# Designing a minibinder against a DUF2237 domain-containing protein

The starting design is a helical, 73-residue minibinder that sits against a mostly loop-built surface of its target, a DUF2237 domain-containing protein.

Target sequence: MNNRSEQLNFFNERLEVCSESPMTGYNRNGKCETNAIDLGSHLICATVTKRFLEYTKSMGNDLSTPRPNFRFPGLKDGDNWCLCVSRWVQAQKAGVAPPVVLRATNKKALPYLQNQGLGIEDLENNN

Starting binder: MSKRERVIKNFLSIPRVKKVLGEKGAKKLEKLFLQRNIDEMGEFVNKHSKGLSKEEKKAFNAEPDKLASYFFQ

Structure prediction before any mutation:
Amino acid sequence: MNNRSEQLNFFNERLEVCSESPMTGYNRNGKCETNAIDLGSHLICATVTKRFLEYTKSMGNDLSTPRPNFRFPGLKDGDNWCLCVSRWVQAQKAGVAPPVVLRATNKKALPYLQNQGLGIEDLENNN
Amino acid sequence: MSKRERVIKNFLSIPRVKKVLGEKGAKKLEKLFLQRNIDEMGEFVNKHSKGLSKEEKKAFNAEPDKLASYFFQ
């Protein structure tokens, strides 16, 4: 372990950047990386849709309203964002999960998905 | 202890956060966080970053932005 184990996607390769505009990731470095402090598990890189944004806002997760004090510009249809696994699963069960960018999605999401009866196939077939 | 309470307590335990906010600032931020008052939290954090150098401000603001990720799930 040279550098504390790189975090990997589901292809066992280095995580690709999810988005730098908007800047995403718990560490605000554009990657869906986690550490012991990220209790939200922002592990799934998704291309958010209008349907998802409206749904997740209705469920108490407002990703659309700009919050300049936190350098959060508000998301629009087509933006990539590192979603919490629980919010992606919530949307999937409601039939509105956004498409996933697997090369930018952290494979550490798998145990959380399995606890909900889901697997990698559900990330691939989210629509 | 609720997950929300753990989130804010863990955040307030970070040494550089403690230094910038102080004890009184930490208590106020905790109150605003538990009230889910996102806009006042942001104003409060930005007020406490005044007087920091450009590099110190960039480093400090990364921490409240991580805390705010609890609201941008």

Binder helix 1 rests on target Leu39, while helix 4 meets target Arg67, Asn69 and Phe70. Helix 5 runs past target Arg71, Phe70, Tyr26 and Arg28, and the binder's tail forms backbone hydrogen bonds to target His42, Asn61 and Cys84.

All structures and effects described here are computed predictions, with no experimental measurement behind them. Each candidate makes changes to the parent, the best binder so far, and is compared with it.

## 1. K66R and F72L

This pair is strongly favored by the calculation and becomes the parent. Binder Arg66 lies against target Tyr26, as the lysine did. In the tail, Leu72 keeps the backbone hydrogen bond to target His42 and the contact with target Phe72, but trades target Arg67 for Leu63. Leucine may fit this hydrophobic patch better, though the two changes are not separated.

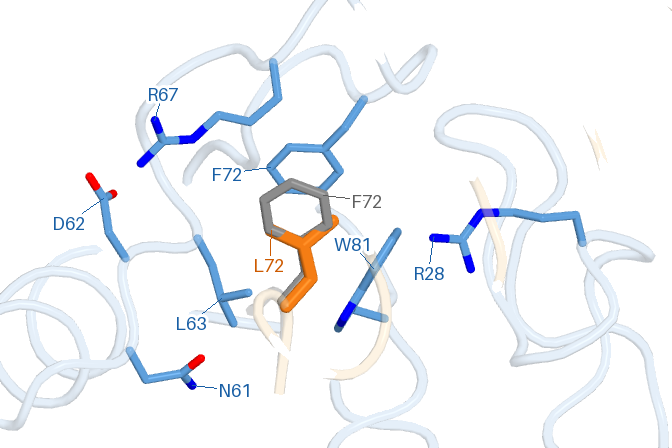
Binder F72L near target Leu63, Arg67 and Phe72, with the old side chain gray, the new one orange and target residues blue. In every panel, a dashed line is a polar contact in that particular model; some don't hold up in repeat predictions, and the text doesn't count them.

## 2. N61Q and Y70F

The predicted effect is strongly negative, so the parent stays. On helix 5, Gln61 still touches target Arg71 and adds a hydrogen bond to the backbone of target Asn69. Binder position 70 has no lasting target contact with or without its hydroxyl. These contacts do not explain the loss.

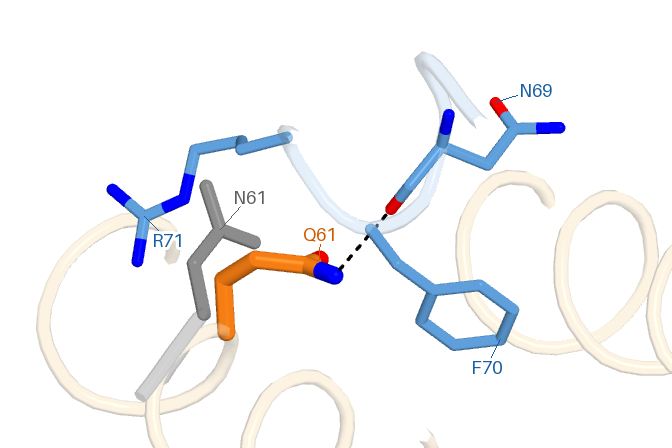
Binder N61Q beside target Asn69, Phe70 and Arg71.

## 3. G42I, N61Q and R66L

The calculation heavily disfavors this set, and it is dropped. The candidate cannot be placed reliably, so its contacts are unknown. In the parent, Gly42 on helix 4 grazes target Asn69 and Phe70, Gln61's predecessor touches target Arg71, and Arg66 meets target Tyr26. A branched side chain replacing glycine could crowd the target loop, but losing the arginine may also matter.

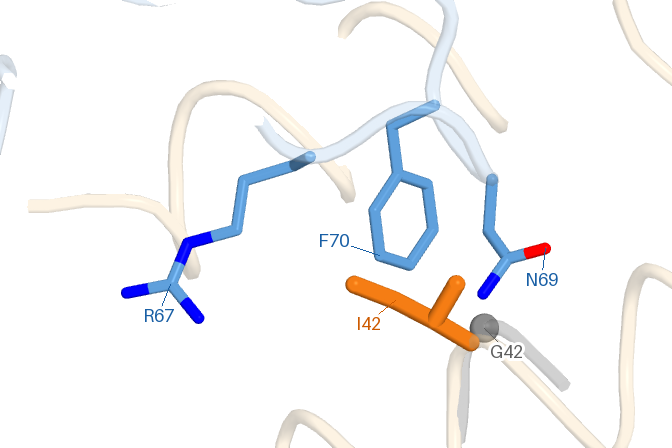
Binder G42I, laid onto the parent's pose, near target Arg67, Asn69 and Phe70.

## 4. N46Q, R66F and S69M

These changes are expected to reduce affinity sharply and are not kept. No dependable binding arrangement emerges. In the parent, Asn46 hydrogen-bonds to target Asn69, while binder Arg66 and Ser69 both lean on target Tyr26. Methionine may be too large for the serine's place, although any of the three could be responsible.

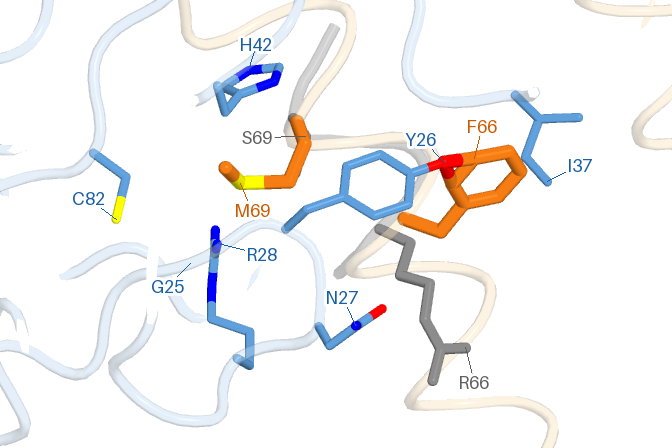
Binder S69M and R66F with target Tyr26, Arg28 and His42.

## 5. K58E, N61Q and P64S

The modelled interaction gets stronger, and all three helix 5 changes carry forward. Where binder Lys58 had no stable partner, Glu58 forms a salt bridge with target Arg71. Gln61 again reaches the backbone of target Asn69, although binder Asn46 loses its hydrogen bond to that residue. Ser64 keeps the proline's contact with target Phe70.

The new charge pairing plausibly helps. Since Gln61 is accommodated here, Y70F becomes the likelier cause of the loss in candidate 2.

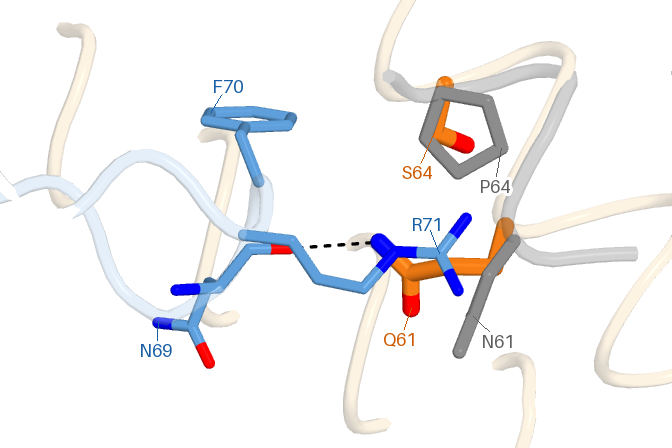
Binder N61Q and P64S alongside target Asn69, Phe70 and Arg71.

## 6. E23K and R36G

The pair is predicted to be neutral, and the parent is retained. Binder position 23, on helix 3, engages no target residue consistently with either charge. Loop residue Arg36 only brushes target Gly60, so glycine appears to give up little.

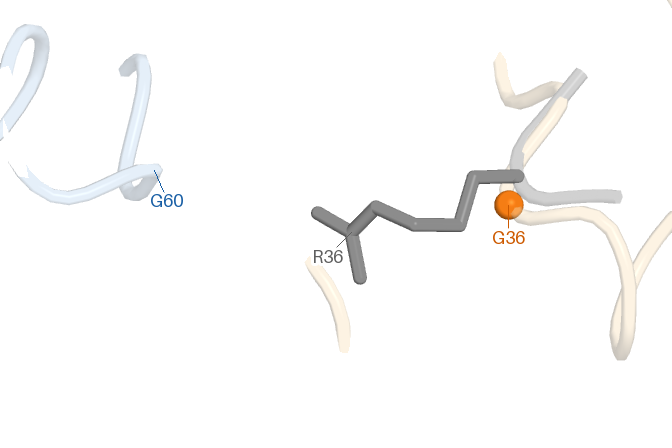
Binder R36G near target Gly60.

## 7. V7I, A68L and L72I

This combination is predicted to be highly deleterious and is discarded. Ile7 stays on target Leu39. Ala68 on helix 5 touched only target Phe70, whereas leucine also reaches target Arg67 and Phe72. Ile72 adds target Trp81, and binder Ser69 loses its hydrogen bond to target Arg28. The extra bulk may shift an already snug interface, so wider contact need not mean better fit.

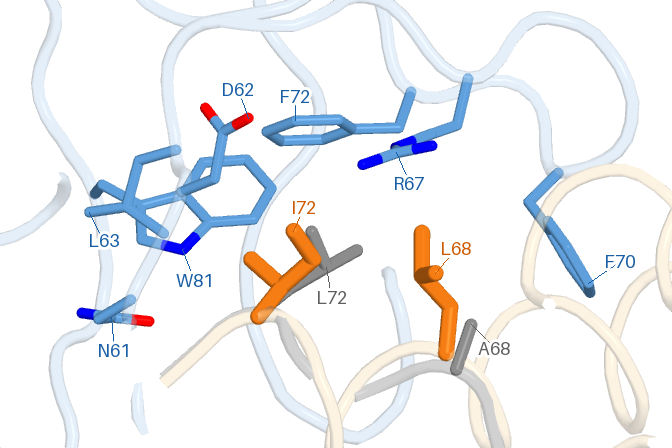
Binder L72I and A68L among target Leu63, Arg67, Phe70, Phe72 and Trp81.

## 8. K3I, N10Y and N46K

Predicted affinity is essentially unchanged, leaving the parent in place. On helix 1, Ile3 takes over the lysine's contact with target Leu39, and Tyr10 gains one with target Ile37. Lys46 remains at the fringe of target Asn69, which picks up a hydrogen bond from the binder's Gly42 backbone. These additions may be minor or offset by other costs.

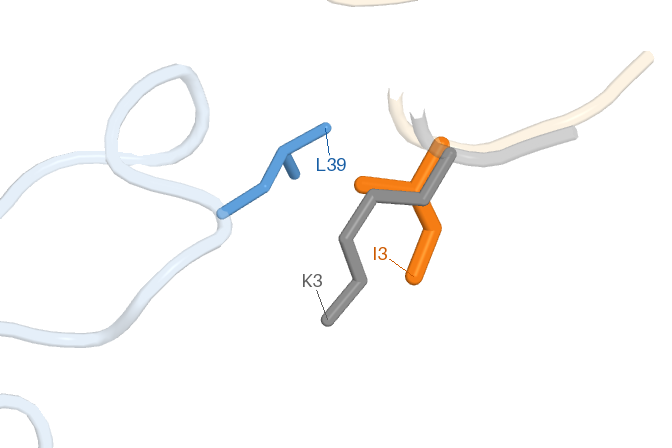
Binder K3I next to target Leu39.

## 9. K3Y, N46L and S64E

Here the modelled interaction gets much weaker, and nothing is kept. Tyr3 adds a hydrogen bond to the backbone of target Gly40, but binder Arg6 and Val7 come away from target Leu39. Leu46 hardly meets the target. Glu64 forms a salt bridge with target Arg71 while binder Glu58 loses its own, suggesting that the acids compete. New contacts with target Asn27 and Arg28 apparently do not compensate.

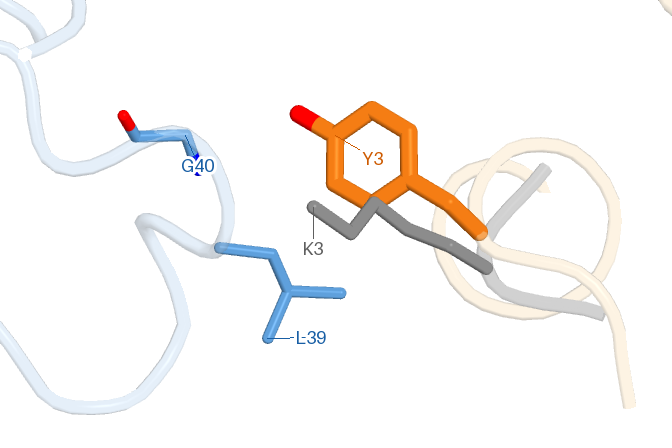
Binder K3Y with target Leu39 and Gly40.

## 10. A62V, R66Q and L72E

A large negative effect is predicted, so the parent stands. Val62 remains peripheral, and Gln66 adds a hydrogen bond to the backbone of target Tyr26. Glu72 pairs with target Arg28 but gives up target Leu63 and the backbone bond to His42. Binder Ser69 also loses its hold on target Tyr26 and Arg28. A charge at position 72 seems to draw the tail out of its hydrophobic seat.

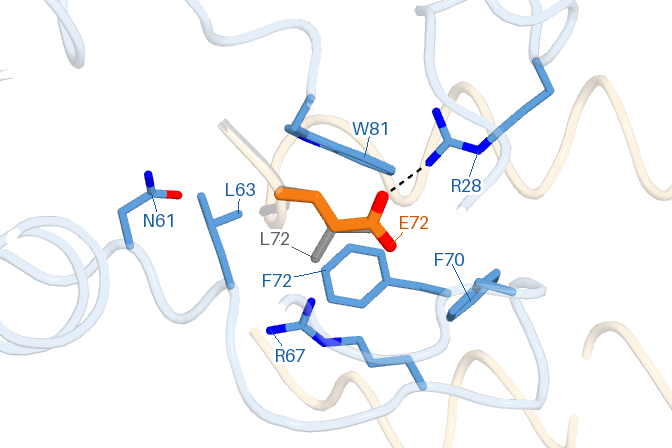
Binder L72E amid target Arg28, Leu63 and Phe72.

## 11. R36Q and Q73Y

The pair is strongly disfavored by the calculation and set aside. Gln36 loses only a glancing contact. At the binder's C-terminus, Tyr73 preserves the backbone bonds and the packing against target Cys84 and Arg87, but lacks glutamine's hydrogen bond to that arginine. This loss is a plausible cause, though binder Arg6 also leaves target Leu39.

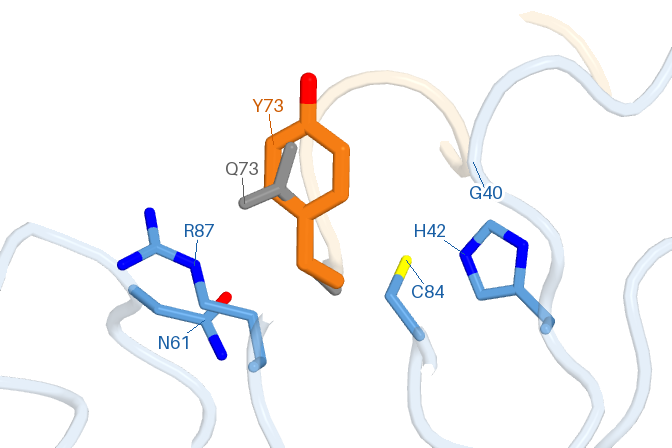
Binder Q73Y near target Asn61, Cys84 and Arg87.

## 12. E58N, L72V and Q73S

This set is expected to reduce affinity and is not adopted. Asn58 forfeits the salt bridge to target Arg71. Val72 keeps its hydrophobic neighbors, but its backbone bonds to target Trp81 instead of His42. The short Ser73 no longer reaches target Arg87, which now has the like-charged binder Arg36 nearby. Any of these could outweigh binder Tyr70's new contacts with target Tyr26.

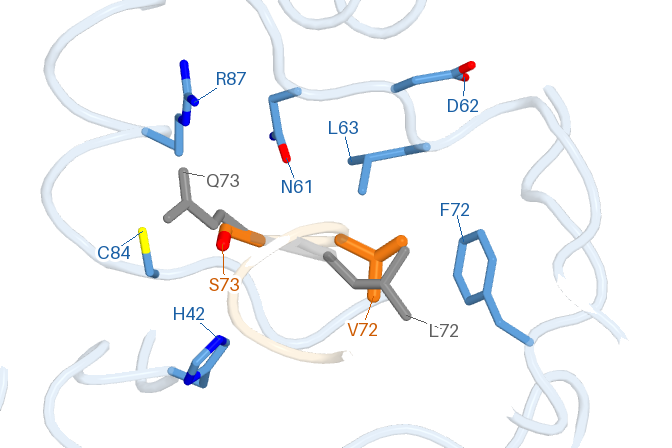
Binder Q73S and L72V with target His42, Leu63, Cys84 and Arg87.

## 13. R36Y, D65F and F71Y

The changes are predicted to be severely deleterious, and the parent remains. Binder Tyr36 and Tyr71 make little or no target contact. On helix 5, Phe65 lies against target Phe70 and Arg71 but cannot replace aspartate's salt bridge to the arginine. Neighboring binder residues Gln61 and Ser64 lose their contacts too. Despite new hydrogen bonds elsewhere, removing the acid may unsettle this whole stretch.

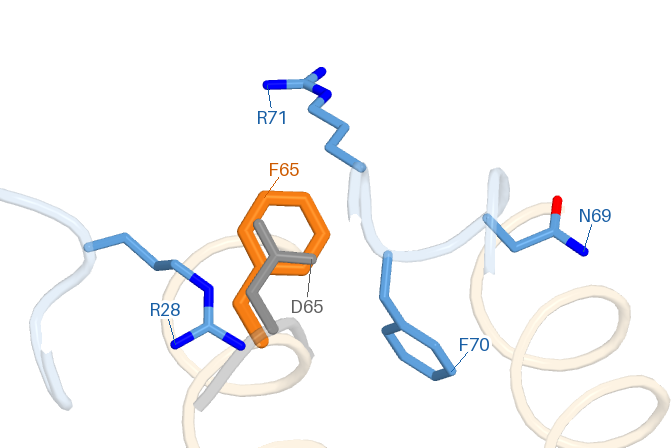
Binder D65F beside target Phe70 and Arg71.

## 14. N46H, R66Q and L72I

The calculation shows no clear preference, so the parent is kept. His46 stays marginal, while Gln66 hydrogen-bonds to target Asn27 and the Tyr26 backbone. Ile72 exchanges target Leu63 for Trp81, and binder Ser69 loses its bond to target Arg28. Unless effects cancel, R66Q and L72I are tolerated, which points toward A68L in candidate 7 and L72E in candidate 10.

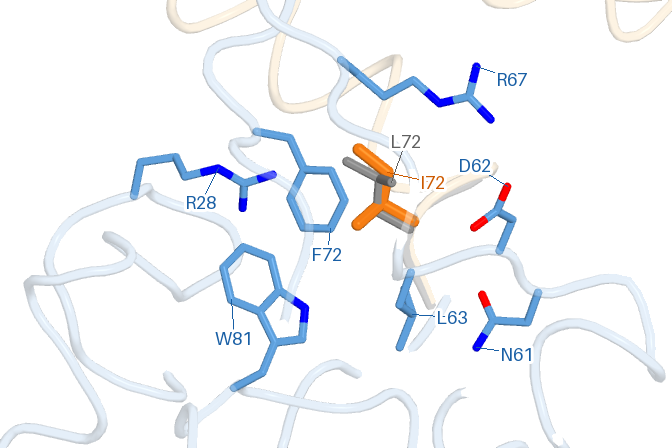
Binder L72I near target Leu63, Phe72 and Trp81.

## 15. E58L and R66K

The modelled interaction weakens, and neither change is kept. Lys66 still rests on target Tyr26, but Leu58 only skims target Arg71. As in candidate 12, the decline accompanies loss of the Glu58 salt bridge, supporting a role for the acid without isolating it.

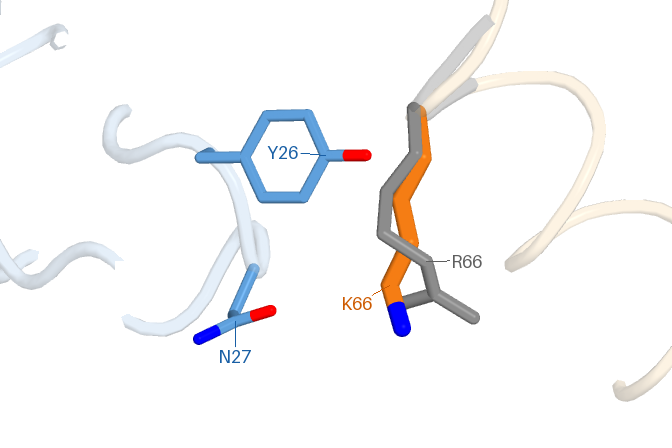
Binder R66K beside target Tyr26 and Asn27.

## 16. S2T, V7T and N10Y

These changes are expected to enhance affinity, and the candidate becomes the parent. Position 2 remains without a regular target contact, Thr7 touches target Leu39 more lightly than valine did, and Tyr10 settles against target Ile37. That added nonpolar contact may help, but it also appeared in the neutral candidate 8, so tyrosine cannot take sole credit.

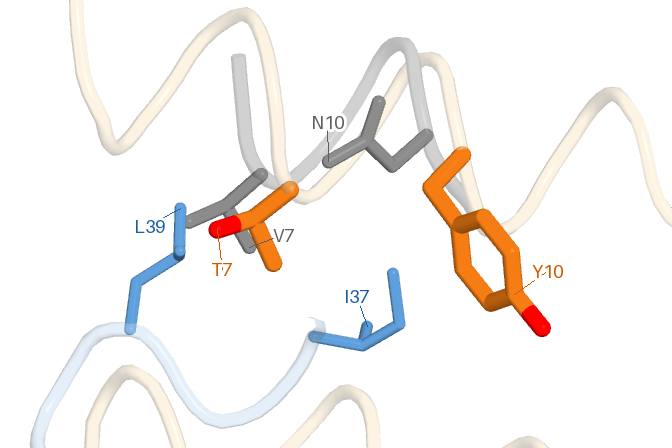
Binder V7T and N10Y with target Ile37 and Leu39.

## The resulting design

Candidate 16 is the best overall, with a confidently modelled interface and a large predicted advantage over the start. It carries S2T, V7T, N10Y, K58E, N61Q, P64S, K66R and F72L.

Final binder: MTKRERTIKYFLSIPRVKKVLGEKGAKKLEKLFLQRNIDEMGEFVNKHSKGLSKEEKEAFQAESDRLASYFLQ

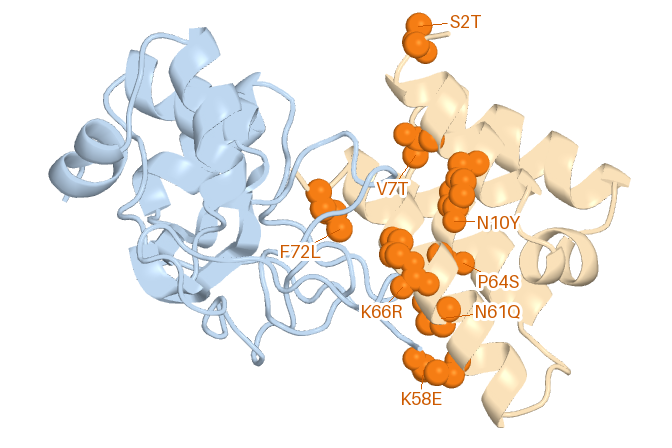
The final complex, with the target pale blue, the binder pale orange and side chains that differ from the start as orange spheres.

## What this target wants from a binder

The predictions favor an interface carried by helix 5 and the tail. Around target Arg71, they prefer acids at binder positions 58 and 65, with Gln61 reaching the nearby target backbone. Small residues at binder 68 and 69 appear to suit target Phe70 and Tyr26, and position 66 accepts arginine or glutamine. The tail does best with leucine or isoleucine at 72, against target Phe72, and glutamine at 73, bonded to target Arg87.

In support, binder Ile38 and Met41 cover target Phe70, Asp39 pairs with target Arg67, and helix 1 offers Lys3, Arg6 and Tyr10 to target Leu39 and Ile37.

Because the changes came in groups, the cautions are inferences. The predictions argue against added bulk at binder positions 42, 68 and 69, acids at 64 or 72, removing the acids at 58 or 65, and replacing Tyr70 or Gln73.